Biochemist: A phenylalanine on a target loop, met by the binder's aromatic rings, marks this site. The target is an anti-sigma factor antagonist from Spirochaetota, and the binder is a nanobody, numbered sequentially rather than by an antibody scheme.

The target sequence is MDNINIAKDVRPGCVLLTVTGAVSSYTYGEFESRVHGALKENHVVLDLSGVTAMSSSGLGVLISAYDEGLKYQRRLCILNPSESVRRAIELTGFSEMFTVIKSLDELD

The starting nanobody is QLQLVESGGGLVQAGGSLRLSCTASGSTSDMGWFRQGPGKEREFVAYIFSGIGYIYYADSVKGRFTISRDNAKNTLYLQMNSLKSEDTAVYYCAAVKTDDVGPQVWGKGTRVTVSS

This is the structural model for those sequences.
Amino acid sequence: MDNINIAKDVRPGCVLLTVTGAVSSYTYGEFESRVHGALKENHVVLDLSGVTAMSSSGLGVLISAYDEGLKYQRRLCILNPSESVRRAIELTGFSEMFTVIKSLDELD
Amino acid sequence: QLQLVESGGGLVQAGGSLRLSCTASGSTSDMGWFRQGPGKEREFVAYIFSGIGYIYYADSVKGRFTISRDNAKNTLYLQMNSLKSEDTAVYYCAAVKTDDVGPQVWGKGTRVTVSS
């Protein structure tokens, strides 16, 4: 059974969520809840460096969260995506919609 | 092996409508439409994320295009209304077989030409 861990760090100007494990058909619900919840608070940065797998359900969460972030005029940024996440974004052709950064310094 | 066959493309006047179809030879999860215009990179148009039940449209087509799916016929549709010359492209159907990340199966494409 797949597991996911999501750690939250409230920072000046954003909420940082650090995701570890698989974002799968079994875990995407928690991922969805945490990301959308954070977007209600502030701009969101997702550290996806520890993501071991990104399913189509997980990608759907990213897309829906990005679209909802536009509604609140809030950004969803991806920090250090793992190879699995990078390939998911690139293979689907959605790469233009996400801001991908290598460090939090790039936000300012 | 999963195969996707598009149909419904053609020549249409600006302001007109077309309906594209894509029939899958087997089970799919996510499905969507992408397009490649002259001299442009392929871009997404509309997509159905079956796992979360979410439909996403490119901003350029919101309000004009409608994606839908008939599971009994294994067929994906794209209703295109109020067509503009900018919509001229080869339209591709794409699908994800199972809980894979992104589209791994692509159709051959169907050409849509919007004349002024």

How do they meet?

Structural biologist: Every structure and outcome here is computed, and none is measured. That phenylalanine, target Phe94, lies against binder Phe44, Tyr47 and Phe49. Binder Phe49, Ile52, Tyr54 and Tyr56 line the target helix running from Ser56 to Asp67.

Biochemist: If we swap binder tyrosine 54 to asparagine and valine 101 to isoleucine, do we lose affinity?

Structural biologist: Yes, predicted affinity falls, so the start remains our template. Tyr54 rests on target Ser64 and hydrogen-bonds to Asp67, while Val101 touches target Met54, Ser55 and Ala88. The variant cannot be placed reliably, and neither swap can be blamed alone.

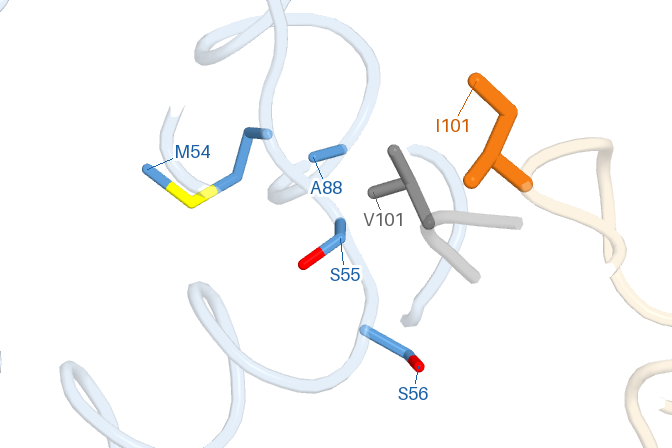
Valine 101 to isoleucine, overlaid on the earlier pose, with the old side chain gray, the new orange, and target Met54, Ser55, Ser56 and Ala88 blue. In every panel, a dashed line is a polar contact in that particular model; some don't hold up in repeat predictions, and the text doesn't count them.

Biochemist: Does a design with glycine 51 to asparagine and tyrosine 56 to asparagine gain or lose affinity?

Structural biologist: It loses predicted affinity and has no dependable pose. Gly51 grazes target Tyr28 and Ser57, and Tyr56 covers target Ile63, Asp67 and Met97. Either crowding or lost packing could be responsible.

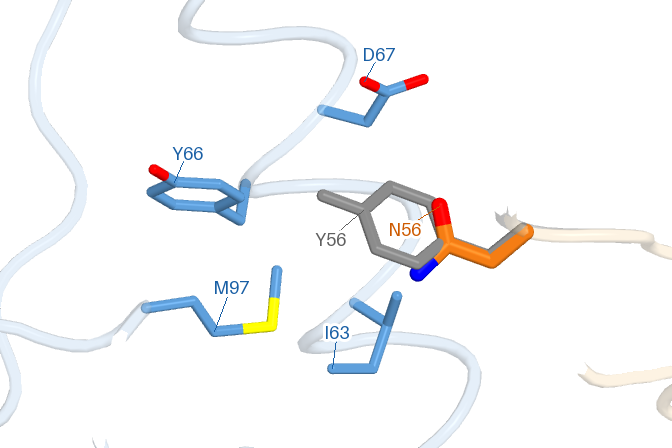
Tyrosine 56 to asparagine, overlaid on the earlier pose beside target Ile63, Tyr66, Asp67 and Met97.

Biochemist: What's the verdict on serine 29 to phenylalanine?

Structural biologist: Favorable: much stronger predicted binding, making this the template. Serine only brushes target Ser56, and the ring only brushes Ser57. Elsewhere, binder Asp99 gains hydrogen bonds to both those serines, while binder Pro103 leaves target Thr92. The benefit may be indirect, through a repositioned loop.

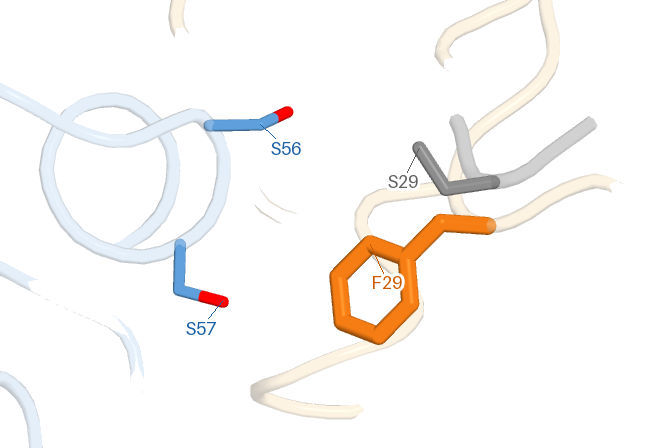
Serine 29 to phenylalanine, near target Ser56 and Ser57.

Biochemist: Do phenylalanine 49 to leucine and valine 96 to tyrosine disrupt association?

Structural biologist: Yes, severely in the prediction, leaving no trustworthy pose. Phe49 nestles against target Leu59, Gly60, Ile63 and Phe94, whereas Val96 hardly reaches target Ser56. Leucine may underfill the hydrophobic patch, or tyrosine may not fit.

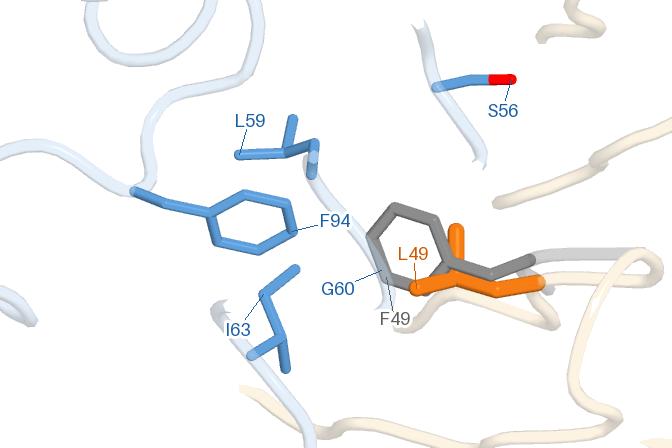
Phenylalanine 49 to leucine, with target Leu59, Gly60, Ile63 and Phe94.

Biochemist: Suppose we change glycine 102 to aspartate. What happens to binding?

Structural biologist: Predicted binding stays about level, so the template keeps glycine. Glycine skims target Leu91, and aspartate finds no lasting partner. Binder Val101 also slips off target Ala88, at little apparent cost.

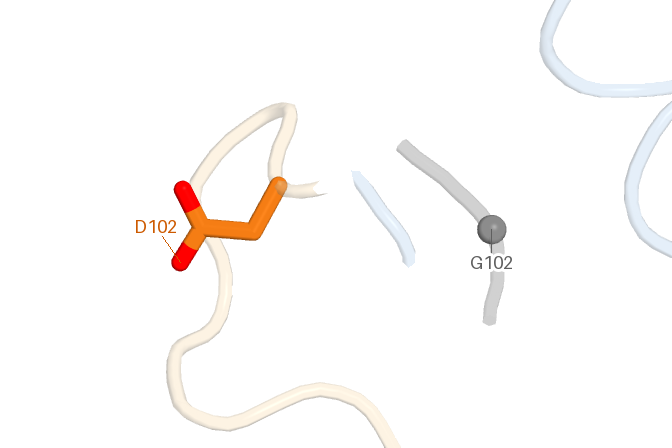
Glycine 102 to aspartate, with the old binder overlaid on the new pose and no target residue near enough to draw.

Biochemist: Would phenylalanine 49 to serine compromise the binder's hold?

Structural biologist: Yes, the modelled hold is far weaker, with no reliable pose. A small hydroxyl side chain presumably cannot replace the ring between the target helix and Phe94. This time the loss belongs to position 49 alone.

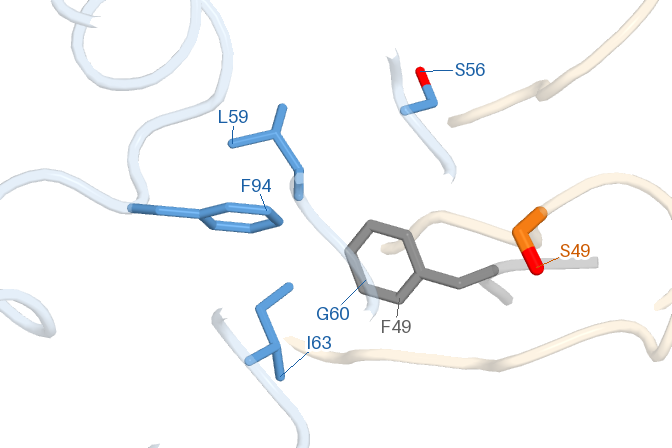
Phenylalanine 49 to serine, with target Leu59, Gly60, Ile63 and Phe94.

Biochemist: If we swap proline 103 to serine, do we lose affinity?

Structural biologist: No, we gain predicted affinity, and the swap joins the template. Proline lightly touches target Leu91, and serine has no consistent contact. However, binder Phe34 now meets target Gly93 and Phe94, and binder Ile52 meets target Ser57. Releasing proline's backbone constraint may let the binder settle better.

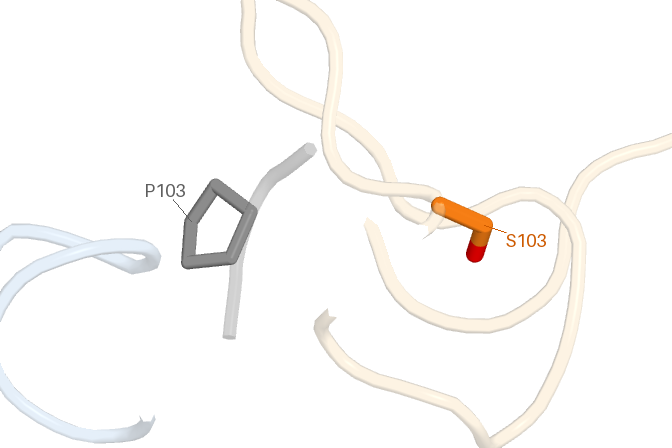
Proline 103 to serine, with the old binder overlaid on the new pose and no target residue within drawing range.

Biochemist: Does aspartate 30 to asparagine gain or lose affinity?

Structural biologist: It loses a great deal of predicted affinity. Both side chains hydrogen-bond to target Ser56, but binder Ile52 loses target Ser57 and binder Val101 loses target Ser55. The charge may matter, though the contacts don't explain so large a drop.

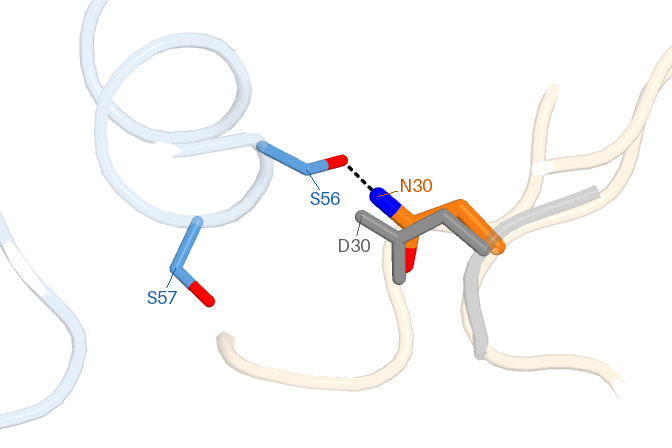
Aspartate 30 to asparagine, beside target Ser56 and Ser57.

Biochemist: What's the verdict on methionine 31 to serine with glycine 102 to aspartate?

Structural biologist: Favorable: stronger computed binding, and both enter the template. Neither residue at 31 steadily touches the target. Position 102 goes from no stable contact to a salt bridge with target Arg87, and binder Trp106 reaches target Gly93. The charge pairing looks helpful, but aspartate alone is neutral in the earlier template, so neither swap gets sole credit.

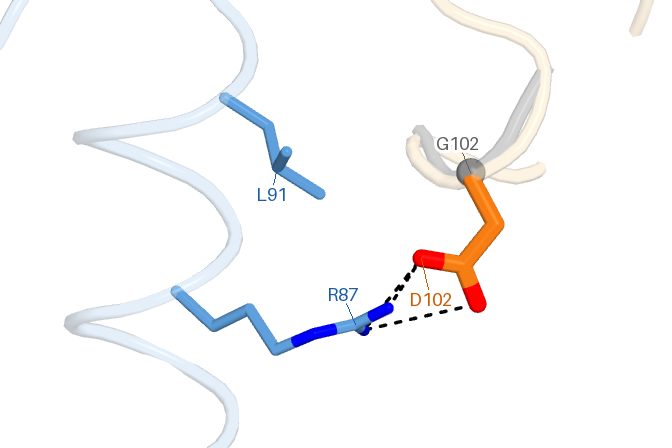
Glycine 102 to aspartate, with target Arg87 and Leu91.

Biochemist: Does aspartate 102 to asparagine disrupt association?

Structural biologist: No, modelled association is essentially unaffected, and aspartate stays. A hydrogen bond to target Arg87 replaces the salt bridge, suggesting that a neutral polar partner suffices.

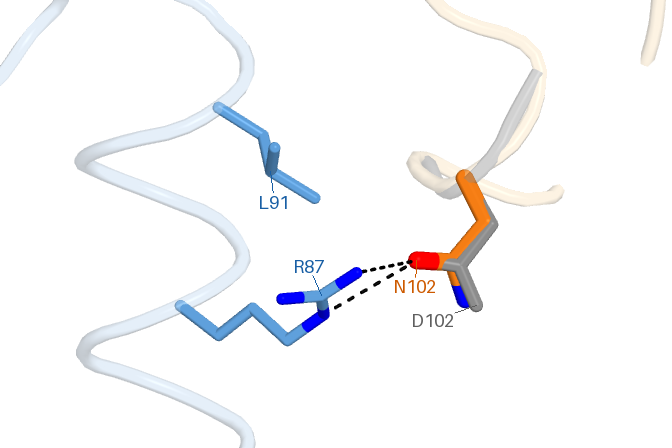
Aspartate 102 to asparagine, with target Arg87 and Leu91.

Biochemist: Suppose we introduce aspartate 30 to serine and valine 96 to glutamine. What happens?

Structural biologist: Predicted binding decreases. Ser30 keeps the hydrogen bond to target Ser56, and Gln96 bonds there too, where valine merely grazes. Binder Phe49 gains target Leu59, while binder Ile52 loses target Ser57. These contacts don't reveal which swap hurts.

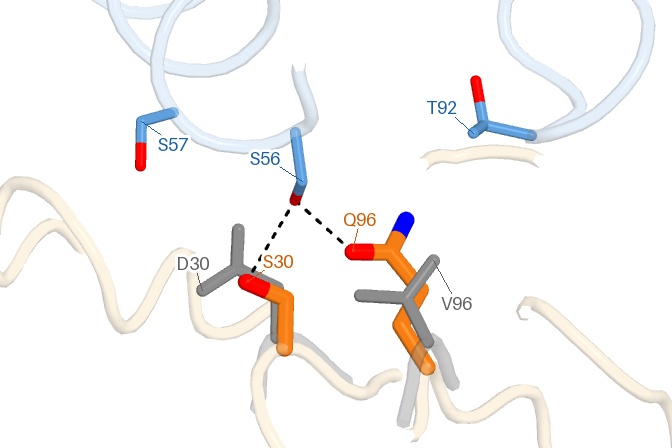
Aspartate 30 to serine and valine 96 to glutamine, with target Ser56, Ser57 and Thr92.

Biochemist: Would valine 101 to tryptophan compromise the hold?

Structural biologist: Yes, the expected hold weakens sharply. Valine fits among target Ser55, Ser56, Ala88 and Thr92. Tryptophan keeps those, adds Leu59 and bonds to the Ser55 backbone. But binder Asp99 trades a backbone partner, target Ser25 for Ser56, and binder Trp106 leaves target Gly93. The bulky ring probably displaces its neighbors.

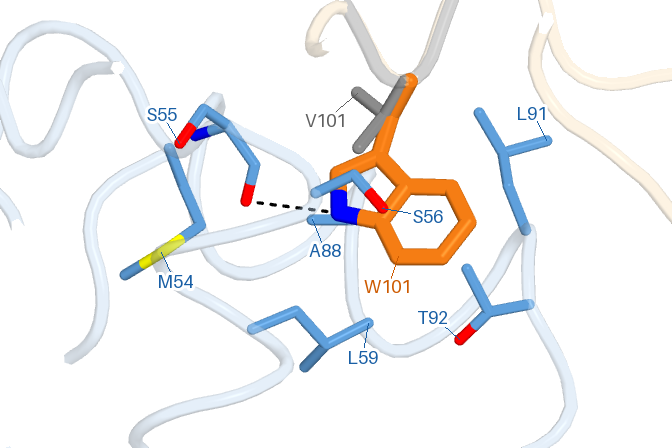
Valine 101 to tryptophan, among target Ser55, Ser56, Leu59, Ala88 and Thr92.

Biochemist: If we swap phenylalanine 29 to tyrosine, do we lose affinity?

Structural biologist: No, predicted affinity is about the same, and phenylalanine stays. A glancing contact with target Ser57 becomes a hydrogen bond, which perhaps only repays the cost of displacing water.

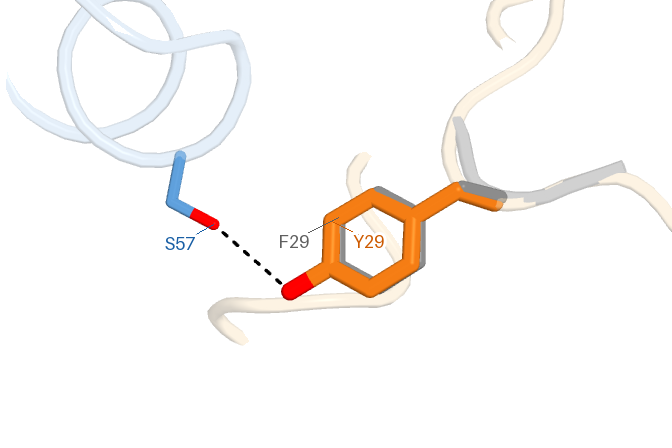
Phenylalanine 29 to tyrosine, beside target Ser57.

Biochemist: Does valine 96 to glutamine alone gain or lose affinity?

Structural biologist: It loses computed affinity. Glutamine again turns a faint touch on target Ser56 into a hydrogen bond, and binder Gln104 bonds to the target's Leu91 backbone. Yet binder Asp99 loses target Ser25, and binder Val101 loses target Ser55. The longer side chain may disturb this loop, and could account for the loss seen alongside Ser30.

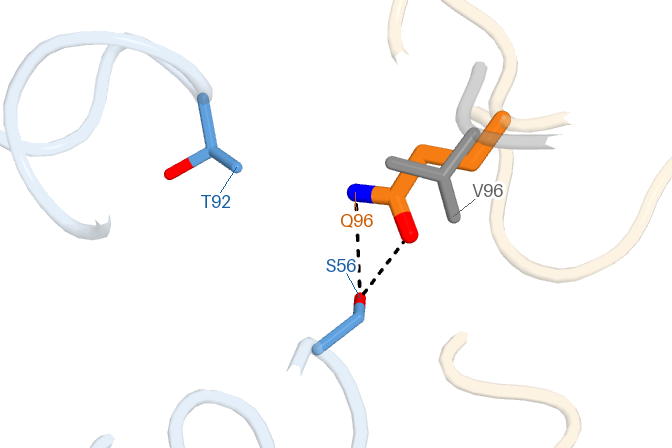
Valine 96 to glutamine, with target Ser56 and Thr92.

Biochemist: What's the verdict on phenylalanine 29 to tyrosine with tyrosine 56 to glutamine?

Structural biologist: Indifferent: no real predicted change, so the template stands. Tyr29 again bonds to target Ser57. Gln56 keeps target Ile63 but gives up Asp67 and Met97, and binder Phe44 picks up that methionine, possibly compensating.

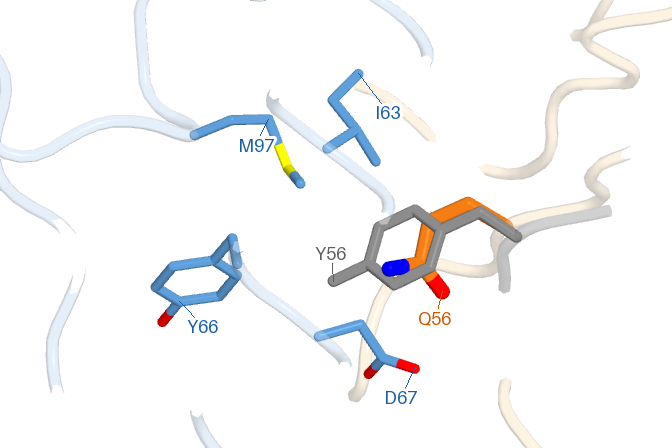
Tyrosine 56 to glutamine, with target Ile63, Tyr66, Asp67 and Met97.

Biochemist: Does tyrosine 47 to alanine disrupt association?

Structural biologist: Yes, modelled association weakens. Tyrosine leans on target Phe94, a contact alanine cannot sustain, and binder Trp106 loses target Gly93. New contacts from binder Tyr54, Asp99 and Gln104 apparently don't make up for the missing ring.

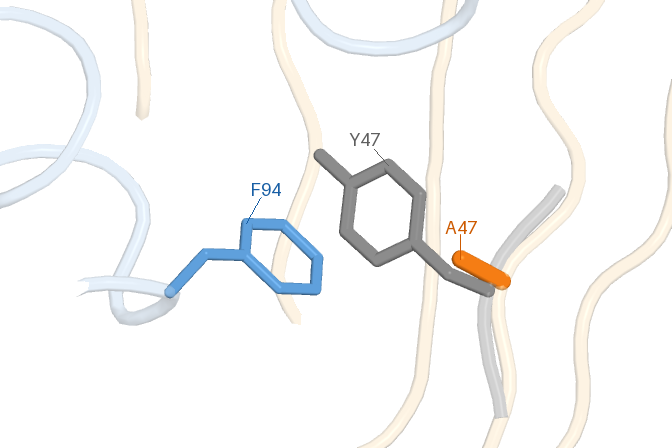
Tyrosine 47 to alanine, beside target Phe94.

Biochemist: Suppose we introduce glycine 51 to tyrosine and aspartate 99 to tyrosine. What happens?

Structural biologist: Predicted binding drops steeply. Gly51's backbone hydrogen bond to target Tyr28 gives way to packing against target Ser25 and Tyr28. Tyr99 rests on target Ser25 and keeps the backbone pairing with Ser56, but loses aspartate's bonds to target Ser25, Ser55 and Ser57. Rings seem poor substitutes for these polar contacts, though the swaps can't be separated.

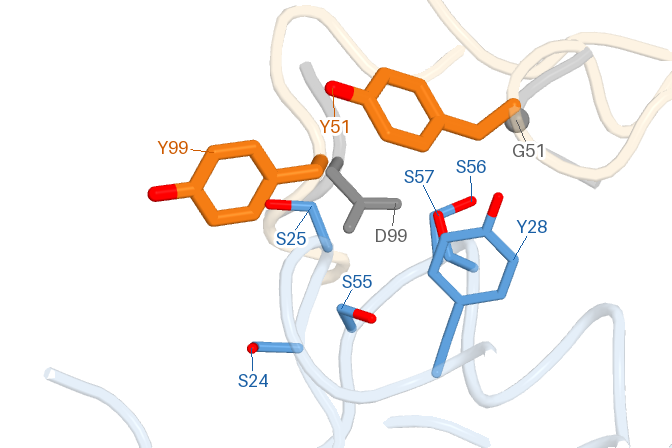
Aspartate 99 to tyrosine and glycine 51 to tyrosine, with target Ser25, Tyr28, Ser55, Ser56 and Ser57.

Biochemist: Which design ranks best overall?

Structural biologist: The template carrying Phe29, Ser31, Asp102 and Ser103, which is predicted to bind far better than the start and has a confidently modelled interface.

Its sequence is QLQLVESGGGLVQAGGSLRLSCTASGSTFDSGWFRQGPGKEREFVAYIFSGIGYIYYADSVKGRFTISRDNAKNTLYLQMNSLKSEDTAVYYCAAVKTDDVDSQVWGKGTRVTVSS

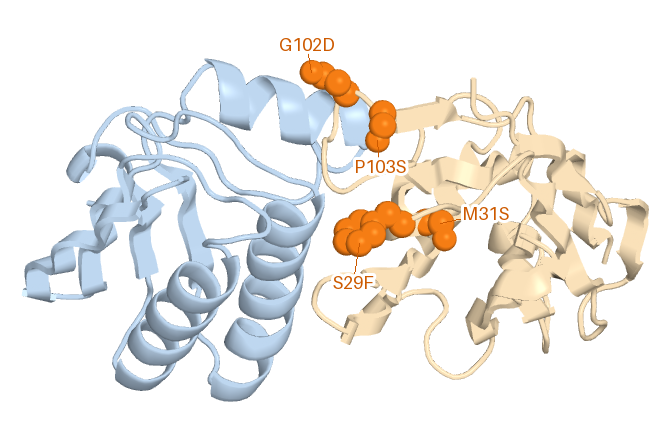
The whole final complex, with the target pale blue, the binder pale orange and side chains that differ from the start as orange spheres.

Biochemist: So what does this target want from a binder?

Structural biologist: The predictions favor aromatic rings at binder positions 47 and 49, against target Phe94 and the neighboring helix. At the target's serine stretch, 55 to 57, they favor hydrogen bonds from binder Asp30 and Asp99, with compact valines at 96 and 101. Asp99, like Gly51, is varied only in a pair, so its case is less certain.

Elsewhere on the binder, they favor phenylalanine or tyrosine at 29 and serine over proline at 103, and accept aspartate or asparagine at 102, facing target Arg87. They disfavor shrinking the rings around target Phe94, asparagine at binder position 30, and glutamine at 96 or tryptophan at 101, even though those larger side chains add hydrogen bonds.